# Substitutions in a minibinder against a Uma2 family endonuclease

The target was a Uma2 family endonuclease from Cyanophyceae.

Target sequence: MQTQTTASTAQSRIISIPDRTWNQFKLLQQAFEGSHAKLTYFANTIEIFMPSEPHDLFSRIILFLIGHYCLERRVQFIPTGSVDREREGIVSLQPDESFYVGERKAIPDLAIEVVFTSGNESKLPRYQVLEISEVWFWEDGVFALY

Starting minibinder sequence: SPRKKIRLEYEELVDEDGEPVVEIELQQPGGPDPNDFSGIPKVTATLRPDEDGELVAVDPEEFRALLDALVDALDN

Predicted structure:
Amino acid sequence: MQTQTTASTAQSRIISIPDRTWNQFKLLQQAFEGSHAKLTYFANTIEIFMPSEPHDLFSRIILFLIGHYCLERRVQFIPTGSVDREREGIVSLQPDESFYVGERKAIPDLAIEVVFTSGNESKLPRYQVLEISEVWFWEDGVFALY
Amino acid sequence: SPRKKIRLEYEELVDEDGEPVVEIELQQPGGPDPNDFSGIPKVTATLRPDEDGELVAVDPEEFRALLDALVDALDN
């Protein structure tokens, strides 16, 4: 008999700091270097996100599924690694996963965000500025593919 | 608006021996409404960590069904 444990109580902590400049962001980013926190800059706002264990587990599950999809379709999704994606003065973010499709490039073809907060569609302009052509948001059990 | 929605959920469970496993459920919309999942059966598969912490399928046939559903969802 299996005992069920739900992930519905995942706790994400997001601190939003409005009215900040790019230079202020870069200083804060440097101060958080090496931490588990993910810092985002867009529209003069800094966000500091602290991933939870359920968030990280699901990211690994997604990577596992993508790997099998690649083997089945004989298509090469190349993970980009944990790299800040930036347009100086405008946007900085770290997707939970990102991939080149077929070959390594300057800009990933796909970014995936695991979001335990609301407002997925409000994040699309960030990816548009970075020229990332496809974005998947997971929120509340649903992947939305853009 | 998104071009497609896919329901993908997971649950952390324990097996009969008390070992951790993860159950994954996948579902696609059955028609043109991307928010309408009614009438489409869920596809499930169970994964467990191996000795290195990497996820492996508990039942290969169950996982094959999940993978087939995933490929269909992503290709369409």
């Amino acid at each position: 008999m299996q005992t069920q444990t739900t992930a519905s109580t995942a706790q994400s902590r997001i601190i939003s700091i409005p009215d900040r400049t790019w230079n202020q962001f870069k200083l804060l980013q440097q101060a958080f270097e090496g931490s588990h926190a993910k810092l985002t800059y867009f529209a003069n706002t800094i966000e500091i996100f602290m991933p939870s264990e359920p968030h990280d587990l699901f990211s690994r599950i997604i990577l596992f599924l993508i790997g099998h999809y690649c083997l089945e379709r004989r298509v090469q999704f190349i993970p980009t690694g944990s790299v800040d994606r930036e347009r100086e003065g405008i946007v900085s973010l770290q997707p939970d996963e990102s991939f080149y499709v077929g070959e390594r490039k300057a800009i990933p073809d796909l970014a995936i965000e695991v979001v335990f907060t609301s407002g997925n569609e409000s994040k699309l302009p960030r990816y548009q500025v970075l020229e990332i052509s496809e974005v998947w948001f997971w929120e509340d059990g649903v992947f939305a593919l853009y | 608006s998104p071009r497609k929605k896919i329901r993908l959920e997971y649950e952390e469970l324990v097996d009969e021996d008390g070992e951790p496993v993860v159950e994954i459920e996948l579902q696609q919309p059955g028609g043109p409404d991307p928010n309408d999942f009614s009438g489409i059966p869920k596809v499930t598969a169970t994964l467990r960590p191996d000795e290195d912490g990497e996820l492996v399928a508990v039942d290969p046939e169950e996982f094959r069904a999940l993978l087939d559903a995933l490929v269909d969802a992503l290709d369409n």

However plausible, all structures and binding effects described here were predicted, not measured.

## 1. Variant E11D

E11D, in the binder's first strand, left predicted affinity essentially unchanged. E11 had no persistent partner on the target, and the shorter aspartate only grazed target Q4. The substitution preserved the negative charge at a position that appeared to contribute little to the interface. The starting design remained the parent.

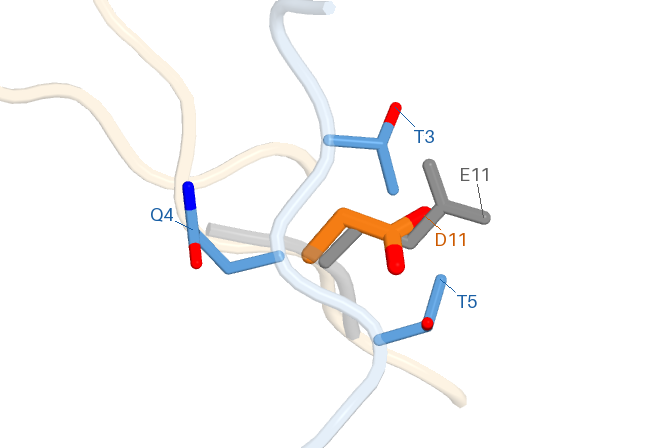
E11D near target T3, Q4 and T5, with the old side chain in gray, the new one in orange and target residues in blue. Each close-up shows one of several predicted models, with close polar atoms joined by dashes; the text follows the consensus of the predictions, so the two can differ.

## 2. Variant V22A

V22A, in the binder's second strand, was predicted to diminish binding sharply. V22 made only glancing contact with target L57 and I61, yet the alanine variant could not be placed on the target with confidence. Such light contacts did not explain so large an effect. Valine favors strand conformations more than alanine does and fills more space, so it may have supported the binder's own sheet. V22 was retained.

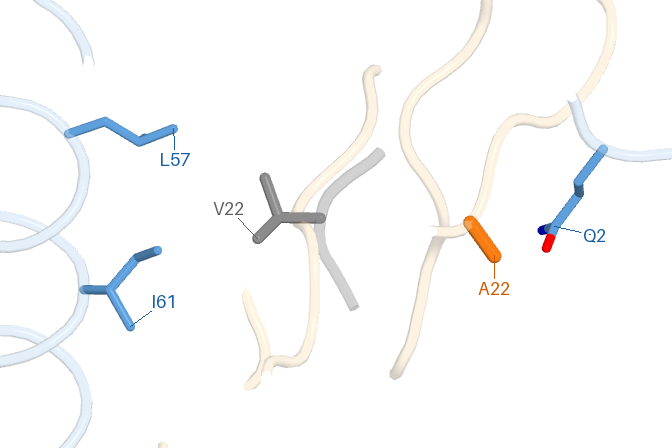
V22A, with the variant superimposed on the parent's pose, beside target Q2, L57 and I61.

## 3. Variant P2N

With P2N in its N-terminal loop, the binder was predicted to bind about as tightly as the parent. P2 rested against target A144 and Y146, whereas asparagine found no lasting partner. Binder R3 and L8 also lost packing against target L145 and F58, respectively, and binder Y10 lost its hydrogen bond to the backbone of target P54. Binder L55 gained contact with target R60. The contacts did not make clear why these losses were tolerated, and the parent was kept.

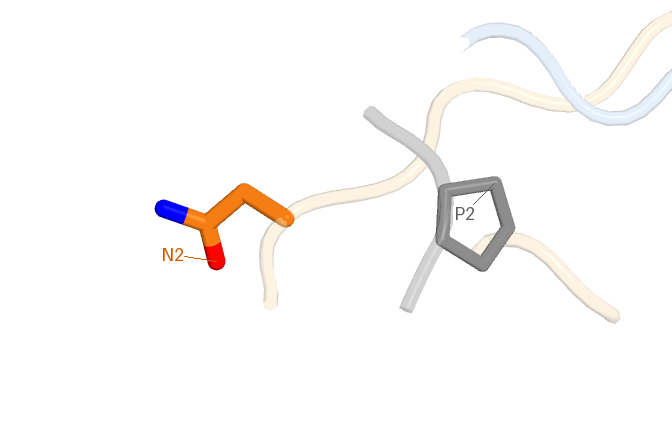
P2N, with the parent binder superimposed on the new pose and no target residue close enough to be drawn.

## 4. Variant P2L

P2L, at the same loop position, had no appreciable effect on predicted binding. Leucine took over proline's contacts with target A144 and Y146, although binder R3 no longer packed against target L145. Since leucine preserved the contacts of position 2 and asparagine gave them up with a similar result, they probably mattered little. P2L was not carried forward.

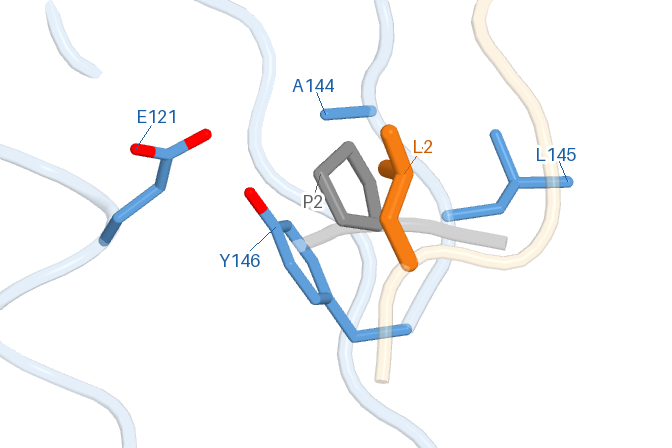
P2L with target E121, A144, L145 and Y146.

## 5. Variant L55Q

L55Q, in the binder's fourth strand, produced a much poorer predicted binder. L55 lay against I61 and F64, hydrophobic neighbors on a target helix, and glutamine kept only the contact with F64. Although similar to leucine in size, glutamine ends in a polar amide that is costly to shield from water without a hydrogen-bond partner. That mismatch with a nonpolar surface probably accounted for the loss, and the variant was discarded.

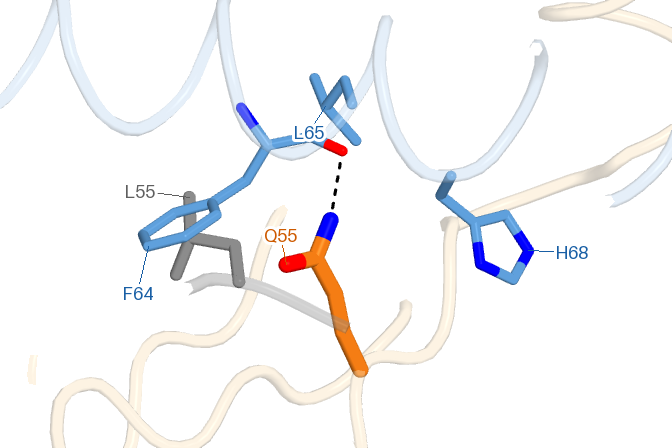
L55Q, with the parent binder superimposed on the new pose, beside target F64, L65 and H68.

## 6. Variant L74A

When L74A was introduced near the end of the binder's helix, predicted affinity fell. L74 nestled against the aromatic rings of target Y69 and W136, whereas alanine reached neither and merely brushed target L145. Binder V71 also lost contact with target R73, and binder D75 lost its hydrogen bond to target Y69. The bulk of leucine thus seemed to seat this end of the helix, and L74 was kept.

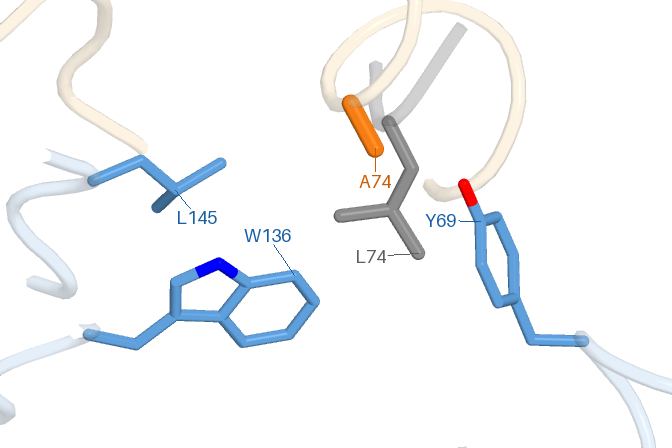
L74A with target Y69, W136 and L145.

## 7. Variant F63Y

The variant carrying F63Y in the binder's helix was predicted to bind more weakly. Tyrosine contacted target F64 and H68, as phenylalanine had, but binder L47 and L55 both lost their packing against target F64. The added hydroxyl may have been hard to accommodate in this nonpolar cluster, disturbing its neighbors even though the ring kept its partners. The parent was unchanged.

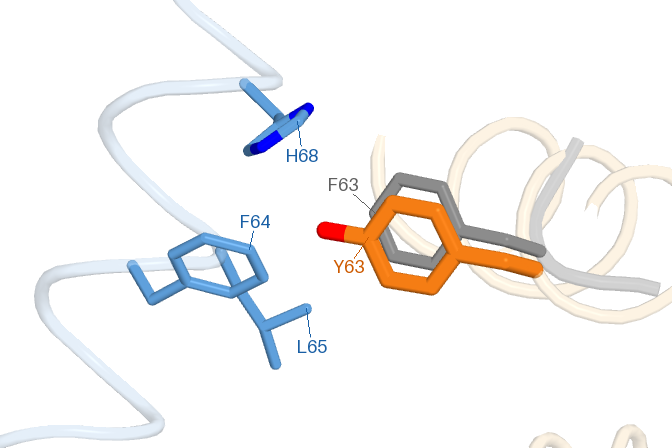
F63Y with target F64, L65 and H68.

## 8. Variant E11Q

E11Q removed a negative charge from the binder's first strand, and predicted affinity held steady. Neither glutamate nor glutamine engaged the target consistently. Together with E11D, this suggested that neither the charge nor the exact length of this side chain was important. E11 stayed in place.

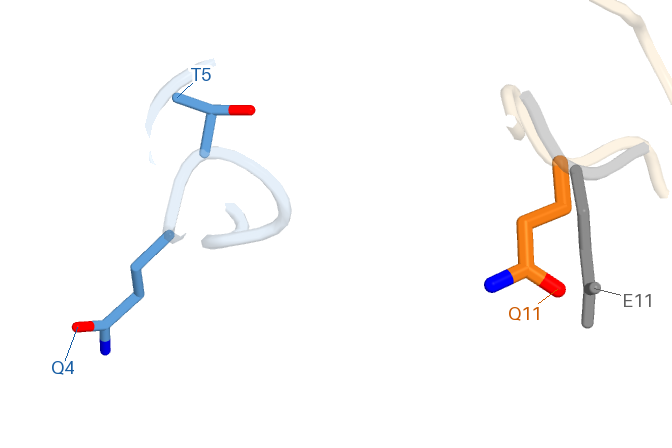
E11Q near target Q4 and T5.

## 9. Variant I6W

I6W, also in the first strand, gave neither a better nor a poorer predicted binder. Tryptophan preserved the backbone hydrogen bond to target F143 and the contact with target L145, and it added packing against F143. This position may have served mainly to pair backbones with the target strand, which either residue could do. The substitution was not adopted.

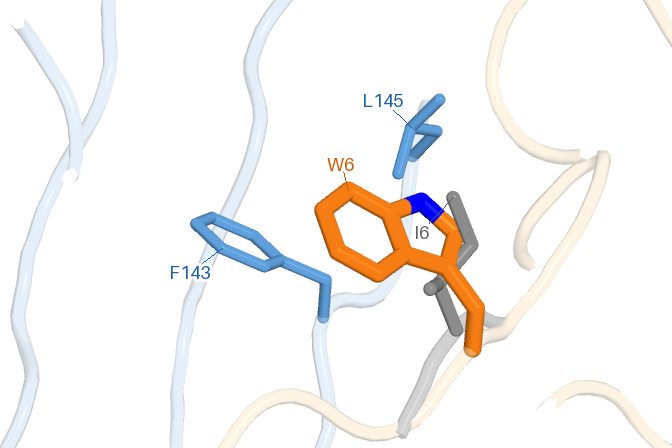
I6W with target F143 and L145.

## 10. Variant E9Q

The first-strand substitution E9Q made little difference to predicted binding. Glutamate and glutamine both lay against target G141. Glycine offers no side chain for a charge to pair with, which may explain why an acid and an amide of similar shape were interchangeable. The parent was retained.

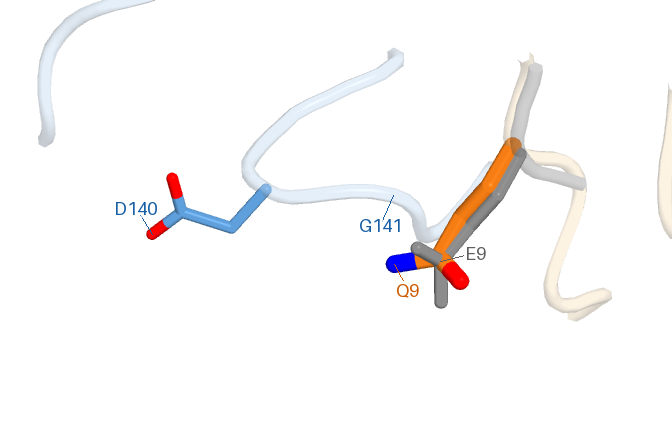
E9Q with target D140 and G141.

## 11. Variant D75G

D75G, at the C-terminal end of the binder's helix, was predicted to diminish binding. D75 formed a hydrogen bond with target Y69 and lay against target R73 in a salt bridge, whereas glycine kept only marginal contact with R73. The salt bridge between binder R64 and target E72 also disappeared, although binder L67 gained contact with E72. The lost polar interactions were the likely cause, perhaps compounded by glycine's low helix propensity. The variant was set aside.

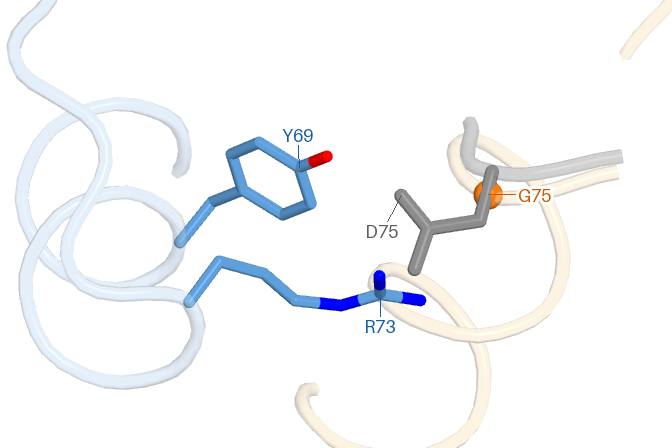
D75G with target Y69 and R73.

## 12. Variant D75E

D75E, at the same helical position, was predicted to boost binding. Glutamate kept the hydrogen bond to target Y69 and both the salt bridge and the packing with target R73, and it now also lay against Y69. Binder V71 lost its contact with target E72. The extra methylene group probably improved the fit while preserving the acidic group that glycine had lacked, and glutamate also suits helices better than aspartate. This variant became the parent.

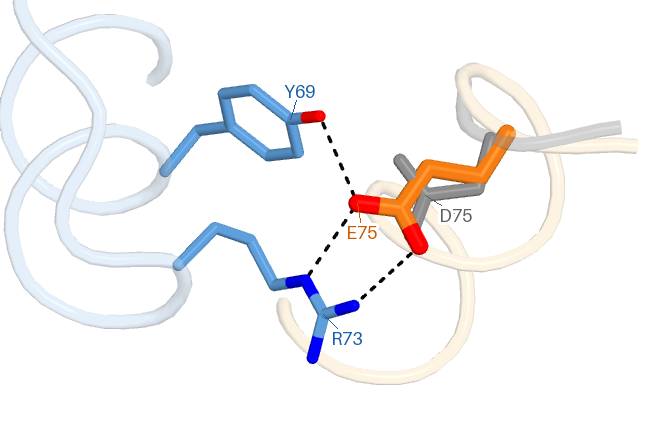
D75E with target Y69 and R73.

## 13. Variant Y10F

When Y10F was made in the first strand of the D75E parent, predicted affinity rose. Y10 had formed a hydrogen bond to the backbone of target P54 and contacted target L57, F58 and I61. Phenylalanine gave up P54 and L57, kept F58 and I61, and reached target I62 and W138. Without a hydroxyl to satisfy, the ring apparently settled further into the hydrophobic surface between the target's helix and sheet.

Nearby, binder L8 and V22 gained packing against target W138 and I61, respectively. These gains seemed to outweigh the lost contacts of binder I6 with target L145 and binder E9 with target G141, as well as the new proximity of binder E12 to the like-charged target E53. Y10F/D75E became the parent.

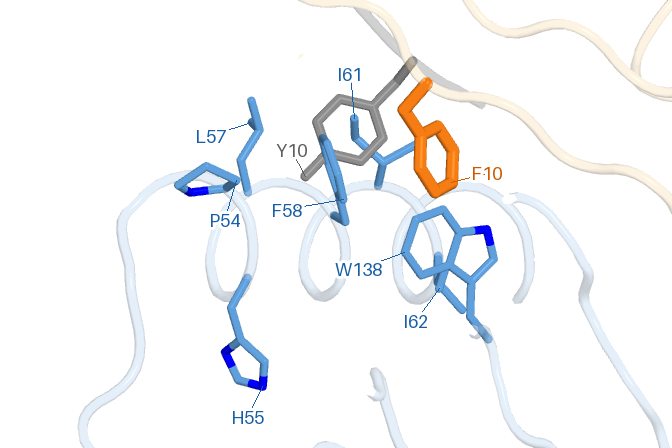
Y10F with target P54, H55, L57, F58, I61, I62 and W138.

## 14. Variant E12R

E12R reversed a charge in the binder's first strand and left predicted affinity close to the parent's. Arginine replaced the like-charge pairing with target E53 by a salt bridge, kept the contact with target L57 and added one with target P54. These favorable-looking contacts did not explain the neutral result, although salt bridges exposed to water often yield little net energy. E12R was not carried forward.

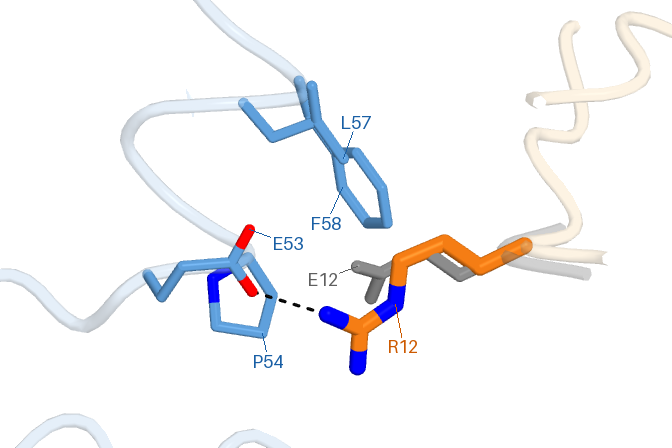
E12R with target E53, P54, L57 and F58.

## 15. Variant N35D

N35D, in a binder loop, was predicted neither to boost nor to diminish binding. Neither asparagine nor aspartate made sustained contact with the target, so the added charge was presumably too remote to matter. The parent remained Y10F/D75E.

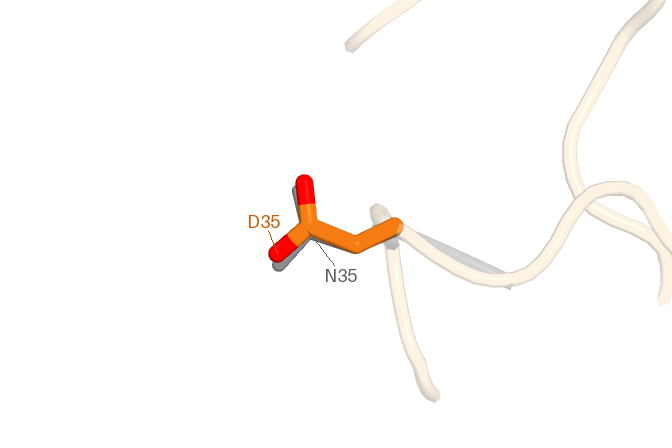
N35D, with no target residue close enough to be drawn.

## 16. Variant V71D

V71D, in the binder's helix, yielded a poorer predicted binder. Aspartate preserved valine's contacts with target Y69 and R73 and even formed a salt bridge with R73, but binder E75 lost its packing against Y69. Partly burying a carboxylate probably cost more than the salt bridge returned, particularly as binder E75 already paired with the same arginine. V71 was retained.

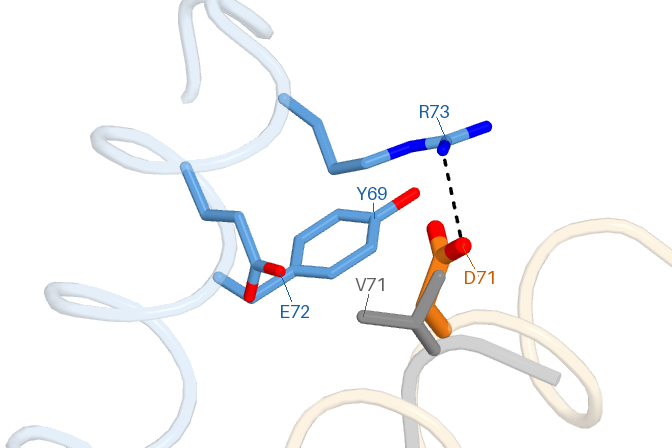
V71D with target Y69, E72 and R73.

## 17. Variant L55K

With L55K in its fourth strand, the binder was predicted to bind far more weakly. Leucine had covered target I61 and F64, but no reliable bound arrangement emerged for the lysine variant, so its contacts could not be assigned. As with L55Q, the likely difficulty was a polar side chain facing a hydrophobic patch. Repulsion from nearby target R60 may have added to it. The variant was discarded.

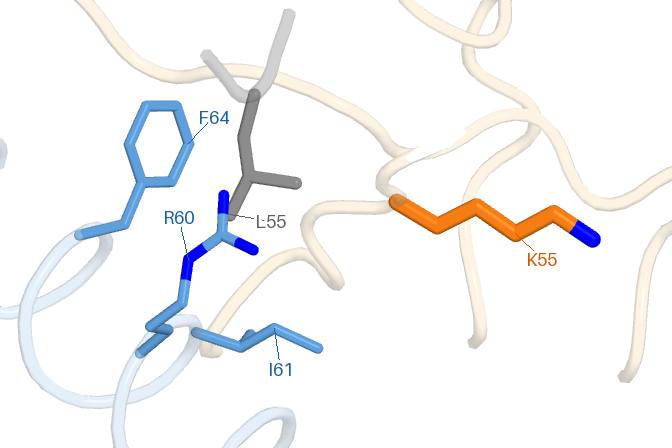
L55K, with the variant superimposed on the parent's pose, beside target R60, I61 and F64.

## 18. Variant P49R

After P49R, in the binder's third strand, predicted affinity stayed about level. P49 had no regular contact with the target, while arginine brought its positive charge near target R60. Binder L55 also gained contact with R60. The repulsion and the added packing may have offset each other, or both may have been minor. The substitution was not adopted.

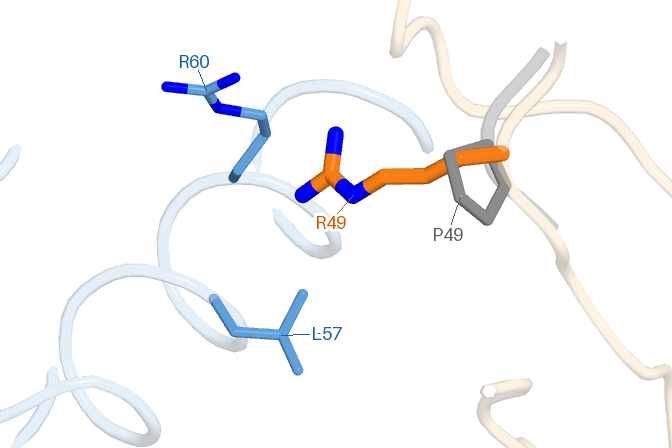
P49R with target L57 and R60.

## Final design and preferences of the target

The best design overall was Y10F/D75E, which was predicted to bind much more tightly than the starting minibinder.

Final sequence: SPRKKIRLEFEELVDEDGEPVVEIELQQPGGPDPNDFSGIPKVTATLRPDEDGELVAVDPEEFRALLDALVDALEN

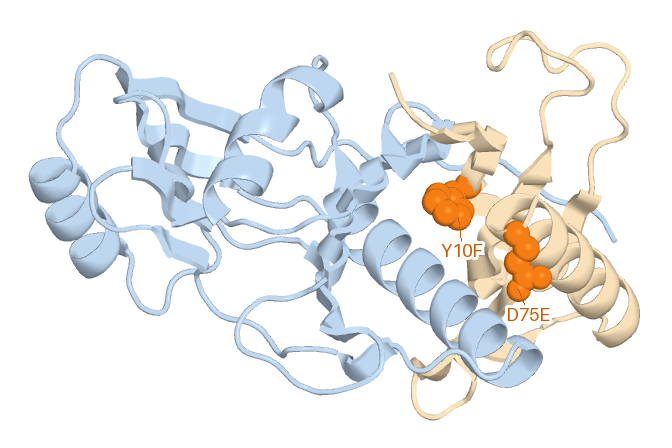
The final complex, with the target in pale blue, the binder in pale orange and the Y10F/D75E side chains as orange spheres.

The predictions favored a binder that paired with the target's sheet and covered the adjacent helix with nonpolar side chains. Binder R3, K4, I6 and L8 formed backbone hydrogen bonds along target G141, F143 and L145, supplemented by a salt bridge from binder R3 to target E134. Beside this pairing, binder L8 and F10 occupied the hydrophobic surface around target F58, I62, L65 and W138. Phenylalanine was preferred to tyrosine at binder position 10, even at the cost of a hydrogen bond, and also at position 63, against target F64 and H68.

Among the residues tried, the predictions called for leucine at binder position 55, over target I61 and F64, and valine at position 22, next to target L57 and I61. Substitutions at these two sites caused the largest predicted losses. At the end of the binder's helix, nonpolar V71 and bulky L74 suited the surface formed by target Y69, R73 and W136. Binder position 75 favored an acid, with glutamate ahead of aspartate, to engage target Y69 and R73.

The changes to avoid, according to the predictions, were polar or charged residues at binder positions 55 and 71, ring hydroxyls at 10 and 63, and truncated side chains at 22, 74 and 75. The substitutions tried at binder positions 2, 6, 9, 11, 12, 35 and 49 were tolerated without benefit. A new salt bridge did not by itself raise predicted affinity, and the gains came instead from conservative changes to residues already in the interface.